# Shaping a minibinder for a RelE/ParE family toxin

The target is a type II toxin-antitoxin system RelE/ParE family toxin from Alphaproteobacteria.

Target sequence: MFRLRIAAAARADMDSIADFIRRDNPVRAESFIEEVARKIETIAERPMSFPLRTDLEGSFRSALHGSYLVIFGVRDEEVVIARVVHGARDIENLL

Starting binder sequence: MSREELAELLREIARRIEERGRGPIDARDLEAVRRVIERLYGREEAERVLEALRSRPSVRPGRPGPFSFLFDVLEVALELRRERRR

Backbone model:
Amino acid sequence: MFRLRIAAAARADMDSIADFIRRDNPVRAESFIEEVARKIETIAERPMSFPLRTDLEGSFRSALHGSYLVIFGVRDEEVVIARVVHGARDIENLL
Amino acid sequence: MSREELAELLREIARRIEERGRGPIDARDLEAVRRVIERLYGREEAERVLEALRSRPSVRPGRPGPFSFLFDVLEVALELRRERRR
Repeated sequence: MFRLRIAAAARADMDSIADFIRRDNPVRAESFIEEVARKIETIAERPMSFPLRTDLEGSFRSALHGSYLVIFGVRDEEVVIARVVHGARDIENLL
Repeated sequence: MSREELAELLREIARRIEERGRGPIDARDLEAVRRVIERLYGREEAERVLEALRSRPSVRPGRPGPFSFLFDVLEVALELRRERRR
């Protein structure tokens, strides 16, 4: 198992997404938060099982959750969750 | 910590975040974490987790986002699991 770090940008991403969902469905915002946290747990256990993003500079990988992507990197037995973004966004400019 | 046990902890924290709103993390949030960890692993592990959390930015006054606390707990819990993996 790798050490996990969640970058400030990813934390801000999650705050924004949860706020967006909460406007229409507070219960769904709660469940979405738990679901993403569980996805991050899976990433930390098996980071190499998720596809490498060859369209991005660096060694970034992505994991899909609903219409969102969790963007992360792996270095020195550490997984860093870099961003959580809607899947249609151009993520190259965010990194 | 098993995957099911971590899920229980994260659900409790997420519920508290939505119930409380965006206010600062307080002693009741830390106590909620303590109760779950103490029930599952005993007092020693609960104290270790709380000590790790007290040093995290999300727990200090002035800066917490509500979901940053949940992620600090996730980081601490997974580090505990990593240490115990052997």

All structures and outcomes here are computed predictions, plausible but untested by experiment.

## The contact faces of helices 1 and 4

What happens when the binder takes two replacements, R to D at position 3 and E to W at position 75? Its R3 meets target E41, T42 and E45, near R38. Its E75 lies along target L4, R5 and I6, hydrogen-bonding to the I6 backbone and pairing with R11.

Prediction: The variant greatly underperforms the starting design in silico, with no reliable binding arrangement. Each replacement removes a favorable charge pairing, so either could be responsible.

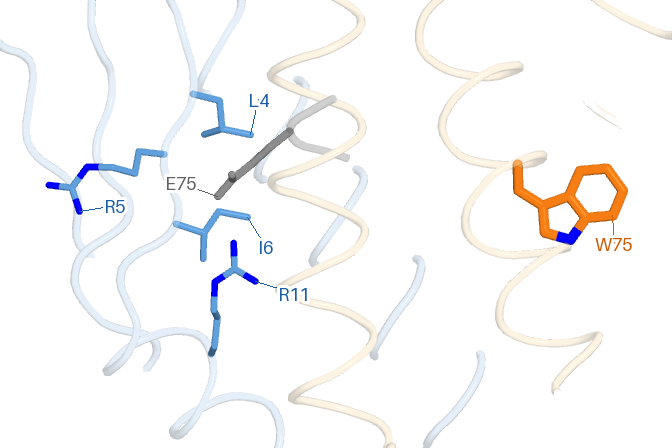
E to W at position 75, overlaid on the earlier pose, with the old side chain gray, the new orange, and target L4, R5, I6 and R11 blue. The close-ups each come from a single predicted structure, whose polar contacts are dashed; the text goes by what most predictions agree on, which may be fewer bonds.

How about L to V at position 10 with D to F at position 72? Binder L10 grazes target A37, while D72 forms a salt bridge with target R11.

Prediction: This is a much poorer predicted binder, and its placement is uncertain. Phenylalanine cannot balance arginine's charge, which may contribute.

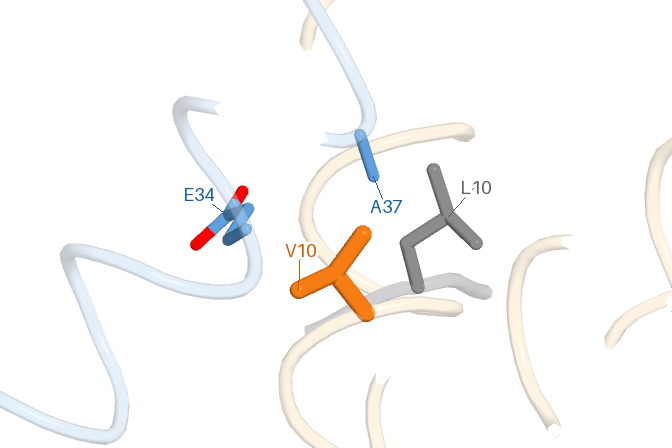
L to V at position 10, overlaid on the earlier pose beside target E34 and A37.

What do we expect from R to F at position 15 and L to F at position 74? Binder R15 only brushes target E30, whereas L74 nestles against target L4, A37 and I40.

Prediction: The pair is expected to hurt badly, and no convincing complex emerges. A ring may be too bulky at position 74.

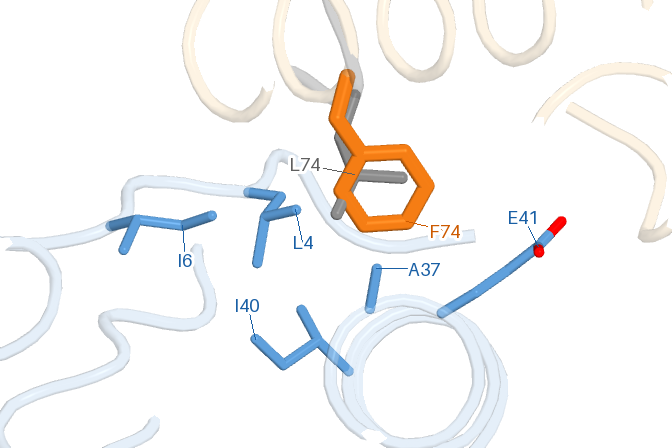
L to F at position 74, among target L4, I6, A37, I40 and E41.

And L to Y at both positions 70 and 74? Binder L70 rests on target I33, beside the nonpolar patch covered by L74.

Prediction: This trial underperforms severely in silico, leaving the docking unresolved. Burying larger side chains with polar tips is probably costly here.

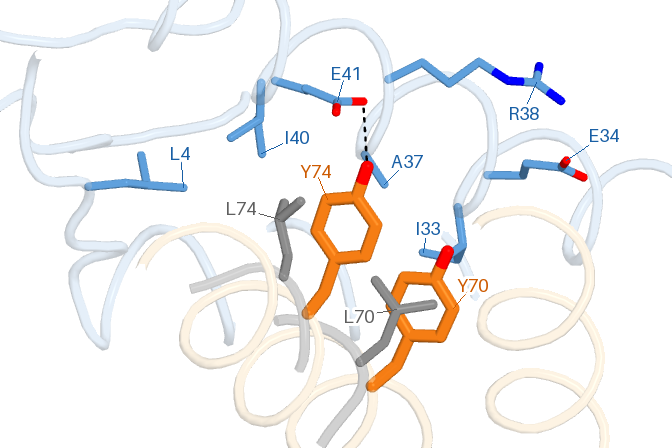
L to Y at positions 70 and 74, with target L4, I33, A37 and I40.

Where does L to D at position 6 with L to A at position 10 lead? Binder L6 leans on target E41, and L10 skims target A37.

Prediction: The result is a far poorer predicted binder with no dependable pose. Aspartate may repel target E41, and losing both leucines may loosen helix 1. The starting design remains the best design so far.

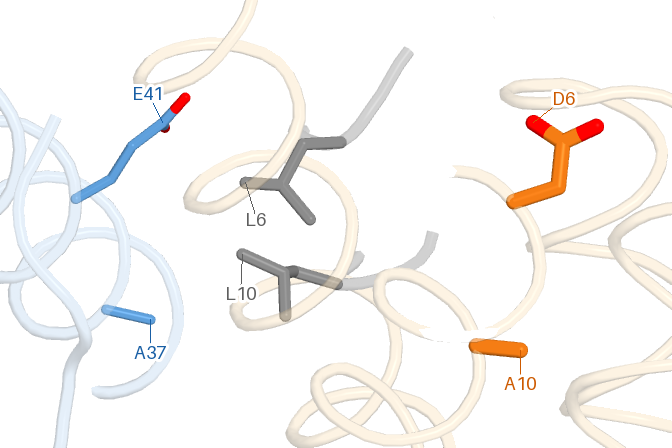
L to D at position 6 and L to A at position 10, overlaid on the earlier pose near target A37 and E41.

## The helix ends and their neighbors

What follows from E to M at position 18 and E to R at position 83? Binder E18 pairs with target R22 but also lies against target E30. Binder E83 has no lasting target contact.

Prediction: The pair is expected to help, and both replacements are carried forward. M18 lies against target R22, P26 and E30, while binder L6 loses its packing on target E41. Removing an acid beside E30 plausibly outweighs the lost salt bridge, though R83 may also contribute.

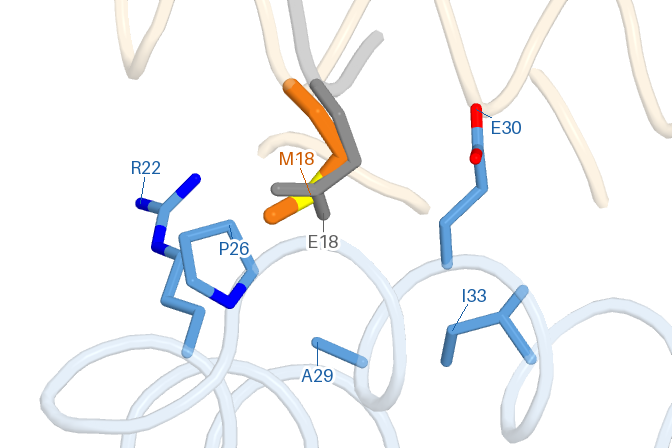
E to M at position 18, with target R22, P26, A29, E30 and I33.

What does R to E at position 82 do? Binder R82 touches target M1 and R3, bringing two positive charges together.

Prediction: It underperforms the best design so far in silico. E82 merely grazes M1 and forms no salt bridge with target R3. Arginine's long reach apparently matters more than the charge mismatch.

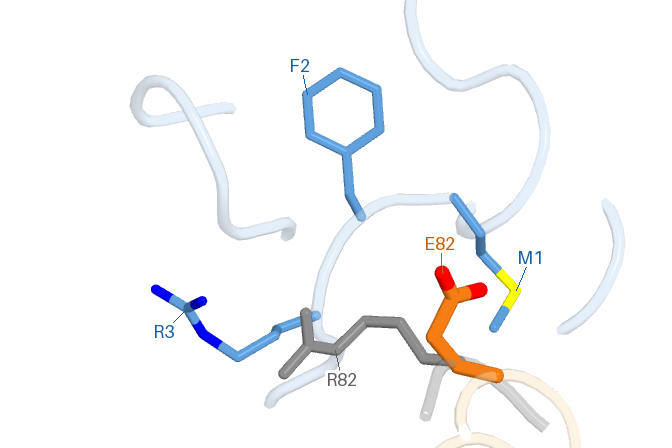
R to E at position 82, beside target M1, F2 and R3.

How does the binder respond to L to R at position 74 and R to Q at position 81? Its L74 covers target L4, A37 and I40, and its R81 bridges to target E41 and E45.

Prediction: It becomes a much poorer predicted binder that cannot be placed reliably. Burying a charge and giving up salt bridges are both likely costs.

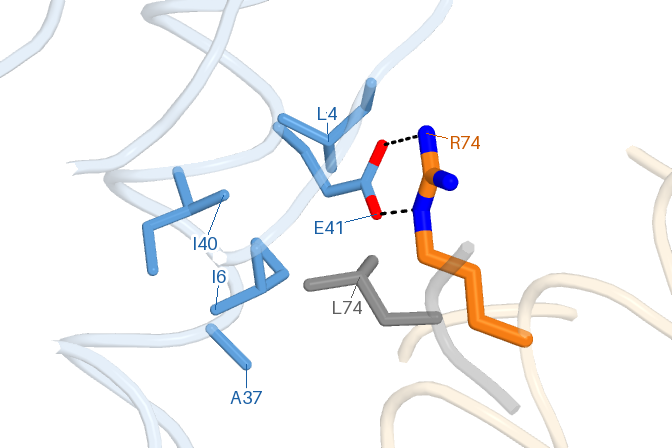
L to R at position 74, among target L4, I6, A37, I40 and E41.

What about P to N at position 66 with F to T at position 67, where helix 4 begins? Binder P66 brushes target D15. Binder F67 makes a backbone hydrogen bond with D15 and touches target A18 and I33.

Prediction: This variant outperforms in silico, and both replacements stay. N66 still only brushes D15, but T67 contacts target M14, D15 and I33 and adds a hydrogen bond to D15. A small hydroxyl-bearing side chain may suit this partly polar spot, although its effect is not isolated.

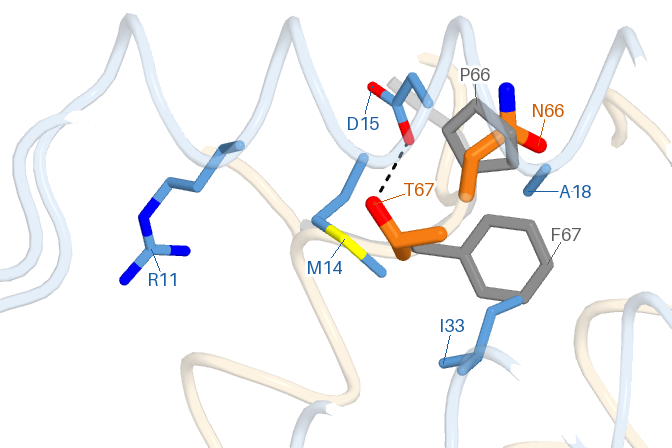
P to N at position 66 and F to T at position 67, with target R11, M14, D15, A18 and I33.

What if those positions change again, N to L at position 66 and T to F at position 67? Both current residues meet target D15, the threonine through hydrogen bonds.

Prediction: The change is expected to hurt. L66 has no steady target contact, and F67 touches target M14, D15, A18 and I33 without hydrogen bonding. This supports the idea that a polar partner for D15 is worth more than bulk.

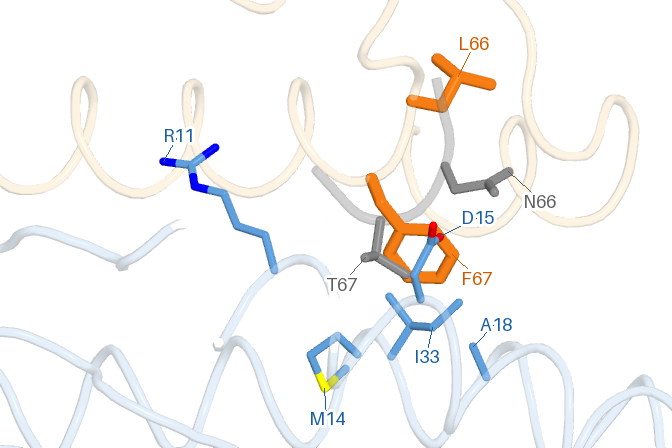
N to L at position 66 and T to F at position 67, with target R11, M14, D15, A18 and I33.

## Along helix 1

How do R to P at position 3 and L to V at position 6 fare? Both binder residues touch target E41, with R3 now forming a salt bridge to it near target R38.

Prediction: They give a poorer predicted binder. V6 keeps its contact, but P3 hardly reaches E41. The lost charge pairing is one plausible cause.

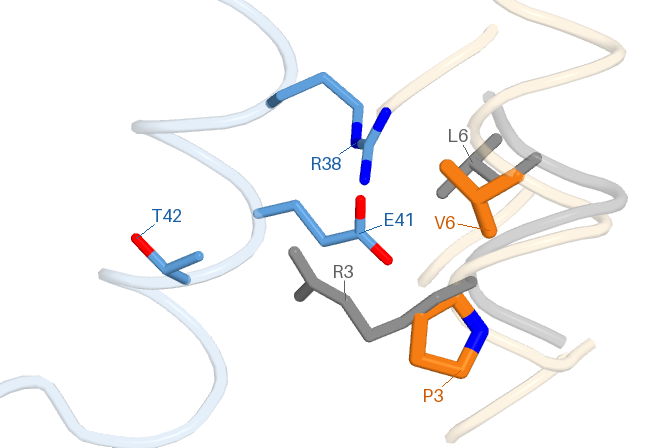
R to P at position 3 and L to V at position 6, near target R38, E41 and T42.

What comes of L to M at position 10 with R to L at position 11? Binder L10 skims target A37 and R38. Binder R11 pairs with target E34, close to the positive R38.

Prediction: The combination underperforms in silico. M10 settles against A37 and L11 touches E34, but nonpolar contact seemingly fails to repay the lost salt bridge.

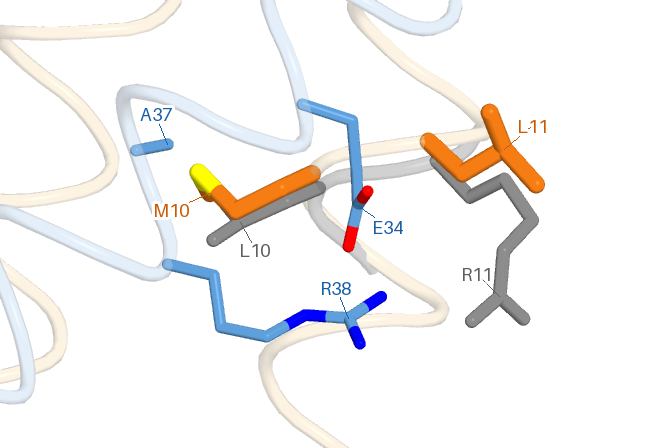
L to M at position 10 and R to L at position 11, facing target E34, A37 and R38.

What is the effect of L to A at position 6, where the leucine rests on target E41?

Prediction: It is expected to hurt greatly. A6 scarcely reaches target R38 and E41, and binder S68 loses a hydrogen bond to target R11. Leucine's bulk may help seat helix 1, consistent with the aspartate and valine trials.

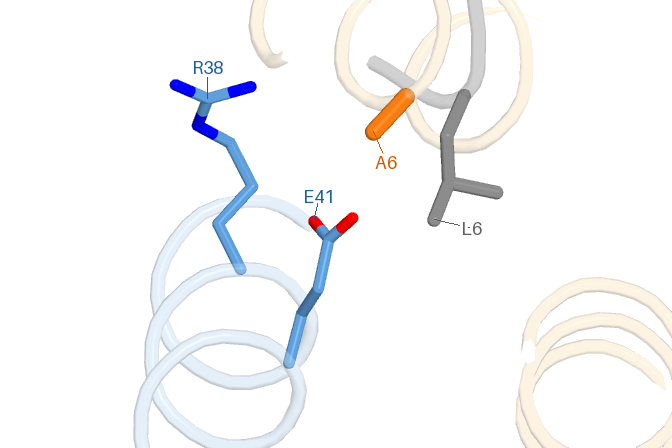
L to A at position 6, beside target R38 and E41.

And I to V at position 17, where the isoleucine makes no steady contact with the target?

Prediction: This is a better predicted binder and becomes the best design so far. V17 only brushes target R22 and I33, but binder A14 gains contact with I33, and M18 with target A18. The smaller side chain may let its neighbors settle closer.

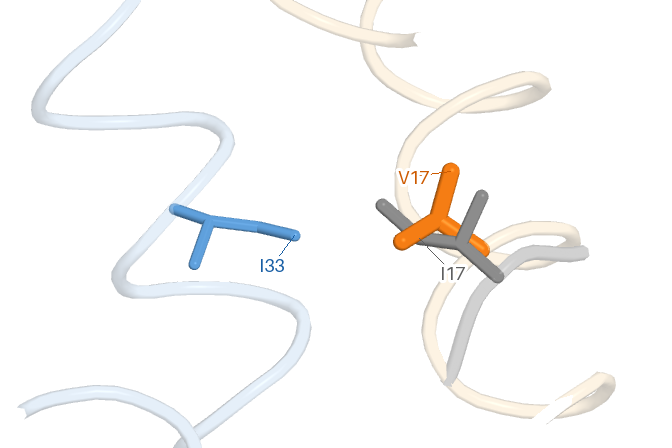
I to V at position 17, near target I33.

What happens with R to E at position 3 and M to A at position 18? Binder R3 now pairs with target E45, near R38. Binder M18 spreads across target A18, R22, A29, E30 and I33.

Prediction: The variant underperforms by a wide margin in silico. E3 just grazes target R38 and E41, and the new alanine keeps only the E30 contact and a backbone hydrogen bond to target R22. Lost packing and lost charge pairing could both matter.

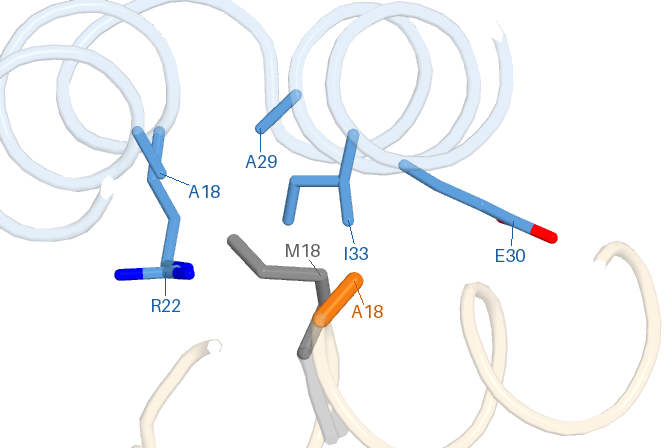
M to A at position 18, with target A18, R22, A29, E30 and I33.

## Behind the interface and at its rim

What should we expect from Y to F at position 41 and R to A at position 84? These binder residues, in helices 2 and 4, have no lasting target contact.

Prediction: Together they are expected to hurt. Neither new residue engages the target, so the contacts offer no clear explanation.

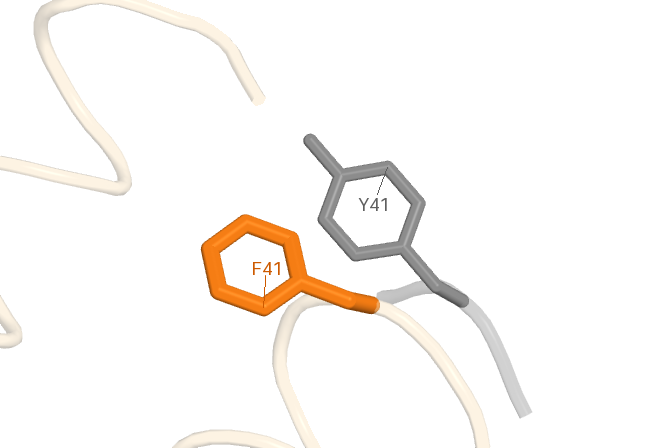
Y to F at position 41, with the old binder overlaid on the new pose and no target residue nearby.

How about L to I at position 50, in helix 3, with F to L at position 69, in helix 4? Neither binder residue consistently touches the target.

Prediction: This is a poorer predicted binder. The contacts are unchanged and do not explain why.

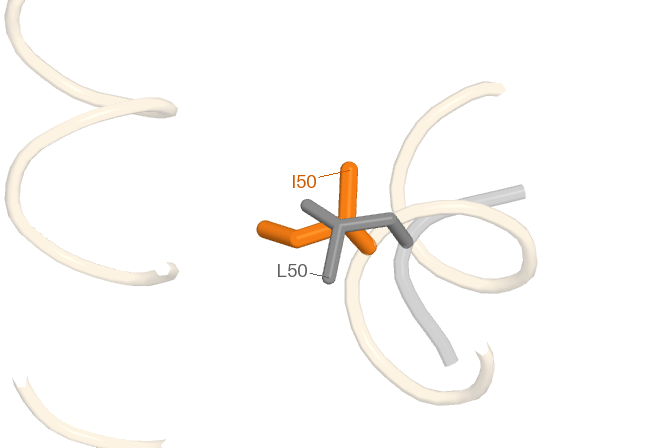
L to I at position 50, with no target residue close enough to draw.

Where do G to Q at position 21 and R to Y at position 81 take us? Binder G21, in a loop, brushes target R22. Binder R81 touches target M1 and pairs with target E41 and E45.

Prediction: They underperform heavily in silico. Q21 remains a glancing contact, and Y81 keeps only M1. The lost salt bridges are a likely cause, though the loop may also need glycine's flexibility.

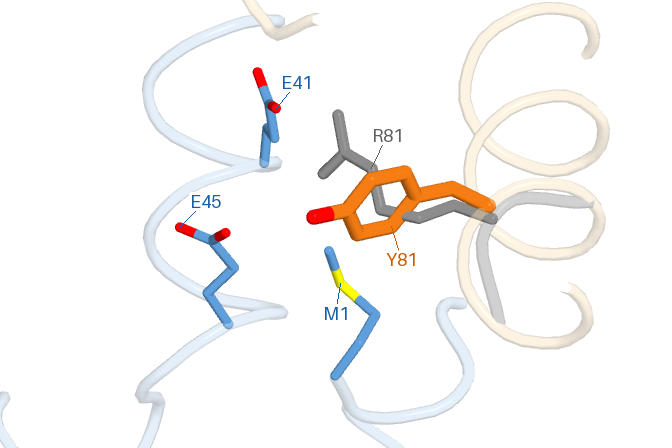
R to Y at position 81, with target M1, E41 and E45.

What does F to L at position 69 do alone, given that the phenylalanine has no steady target contact?

Prediction: It is expected to hurt greatly, more than when paired with I50. L69 also stays off the target, and new polar contacts, binder R3 with target E41 and binder N66 with target D19, leave the outcome unexplained. Perhaps F69 supports the binder's own fold.

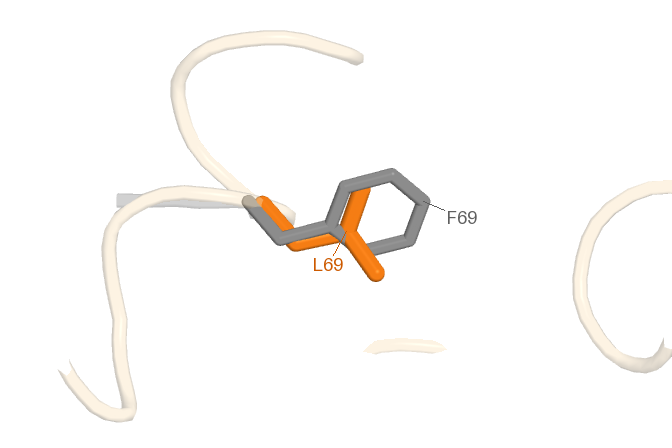
F to L at position 69, with no target residue close enough to draw.

## The whole interface

The overall best design combines I to V at position 17, E to M at position 18, P to N at position 66, F to T at position 67 and E to R at position 83. It is a far better predicted binder than the start, with a confidently modelled interface.

Final binder sequence: MSREELAELLREIARRVMERGRGPIDARDLEAVRRVIERLYGREEAERVLEALRSRPSVRPGRPGNTSFLFDVLEVALELRRRRRR

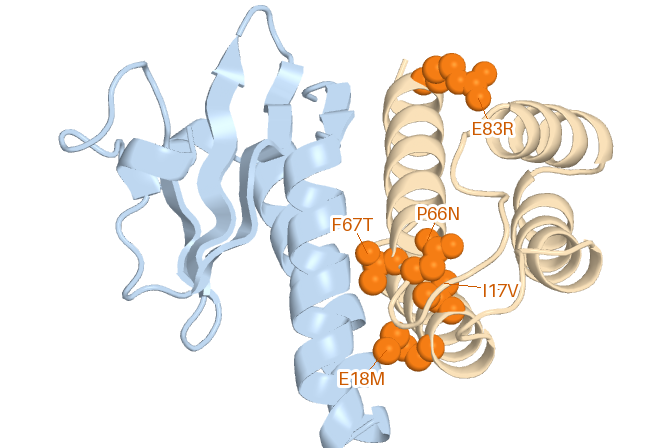
The final complex, with the target pale blue, the binder pale orange and side chains that differ from the start as orange spheres.

The predictions favor a nonpolar center on helix 4, where binder L70, F71, L74 and L78 cover target L4, I6, M14, I33, A37 and I40. Around it they favor complementary charges: acids at positions 72 and 75 for target R11, and arginines at positions 3, 11 and 81 for the stripe of target E34, E41 and E45. At the edges, the preferred designs have leucine at position 6, compact valine at 17, flexible methionine at 18, hydrogen-bonding threonine at 67 and long arginine at 82.

They argue against shrinking binder L6, reversing the charge of R82 or trading F69 for leucine. Less directly, because the evidence comes from paired replacements, they also discourage rings or a positive charge at position 74, and giving up the salt bridges to target R11 and the acidic stripe.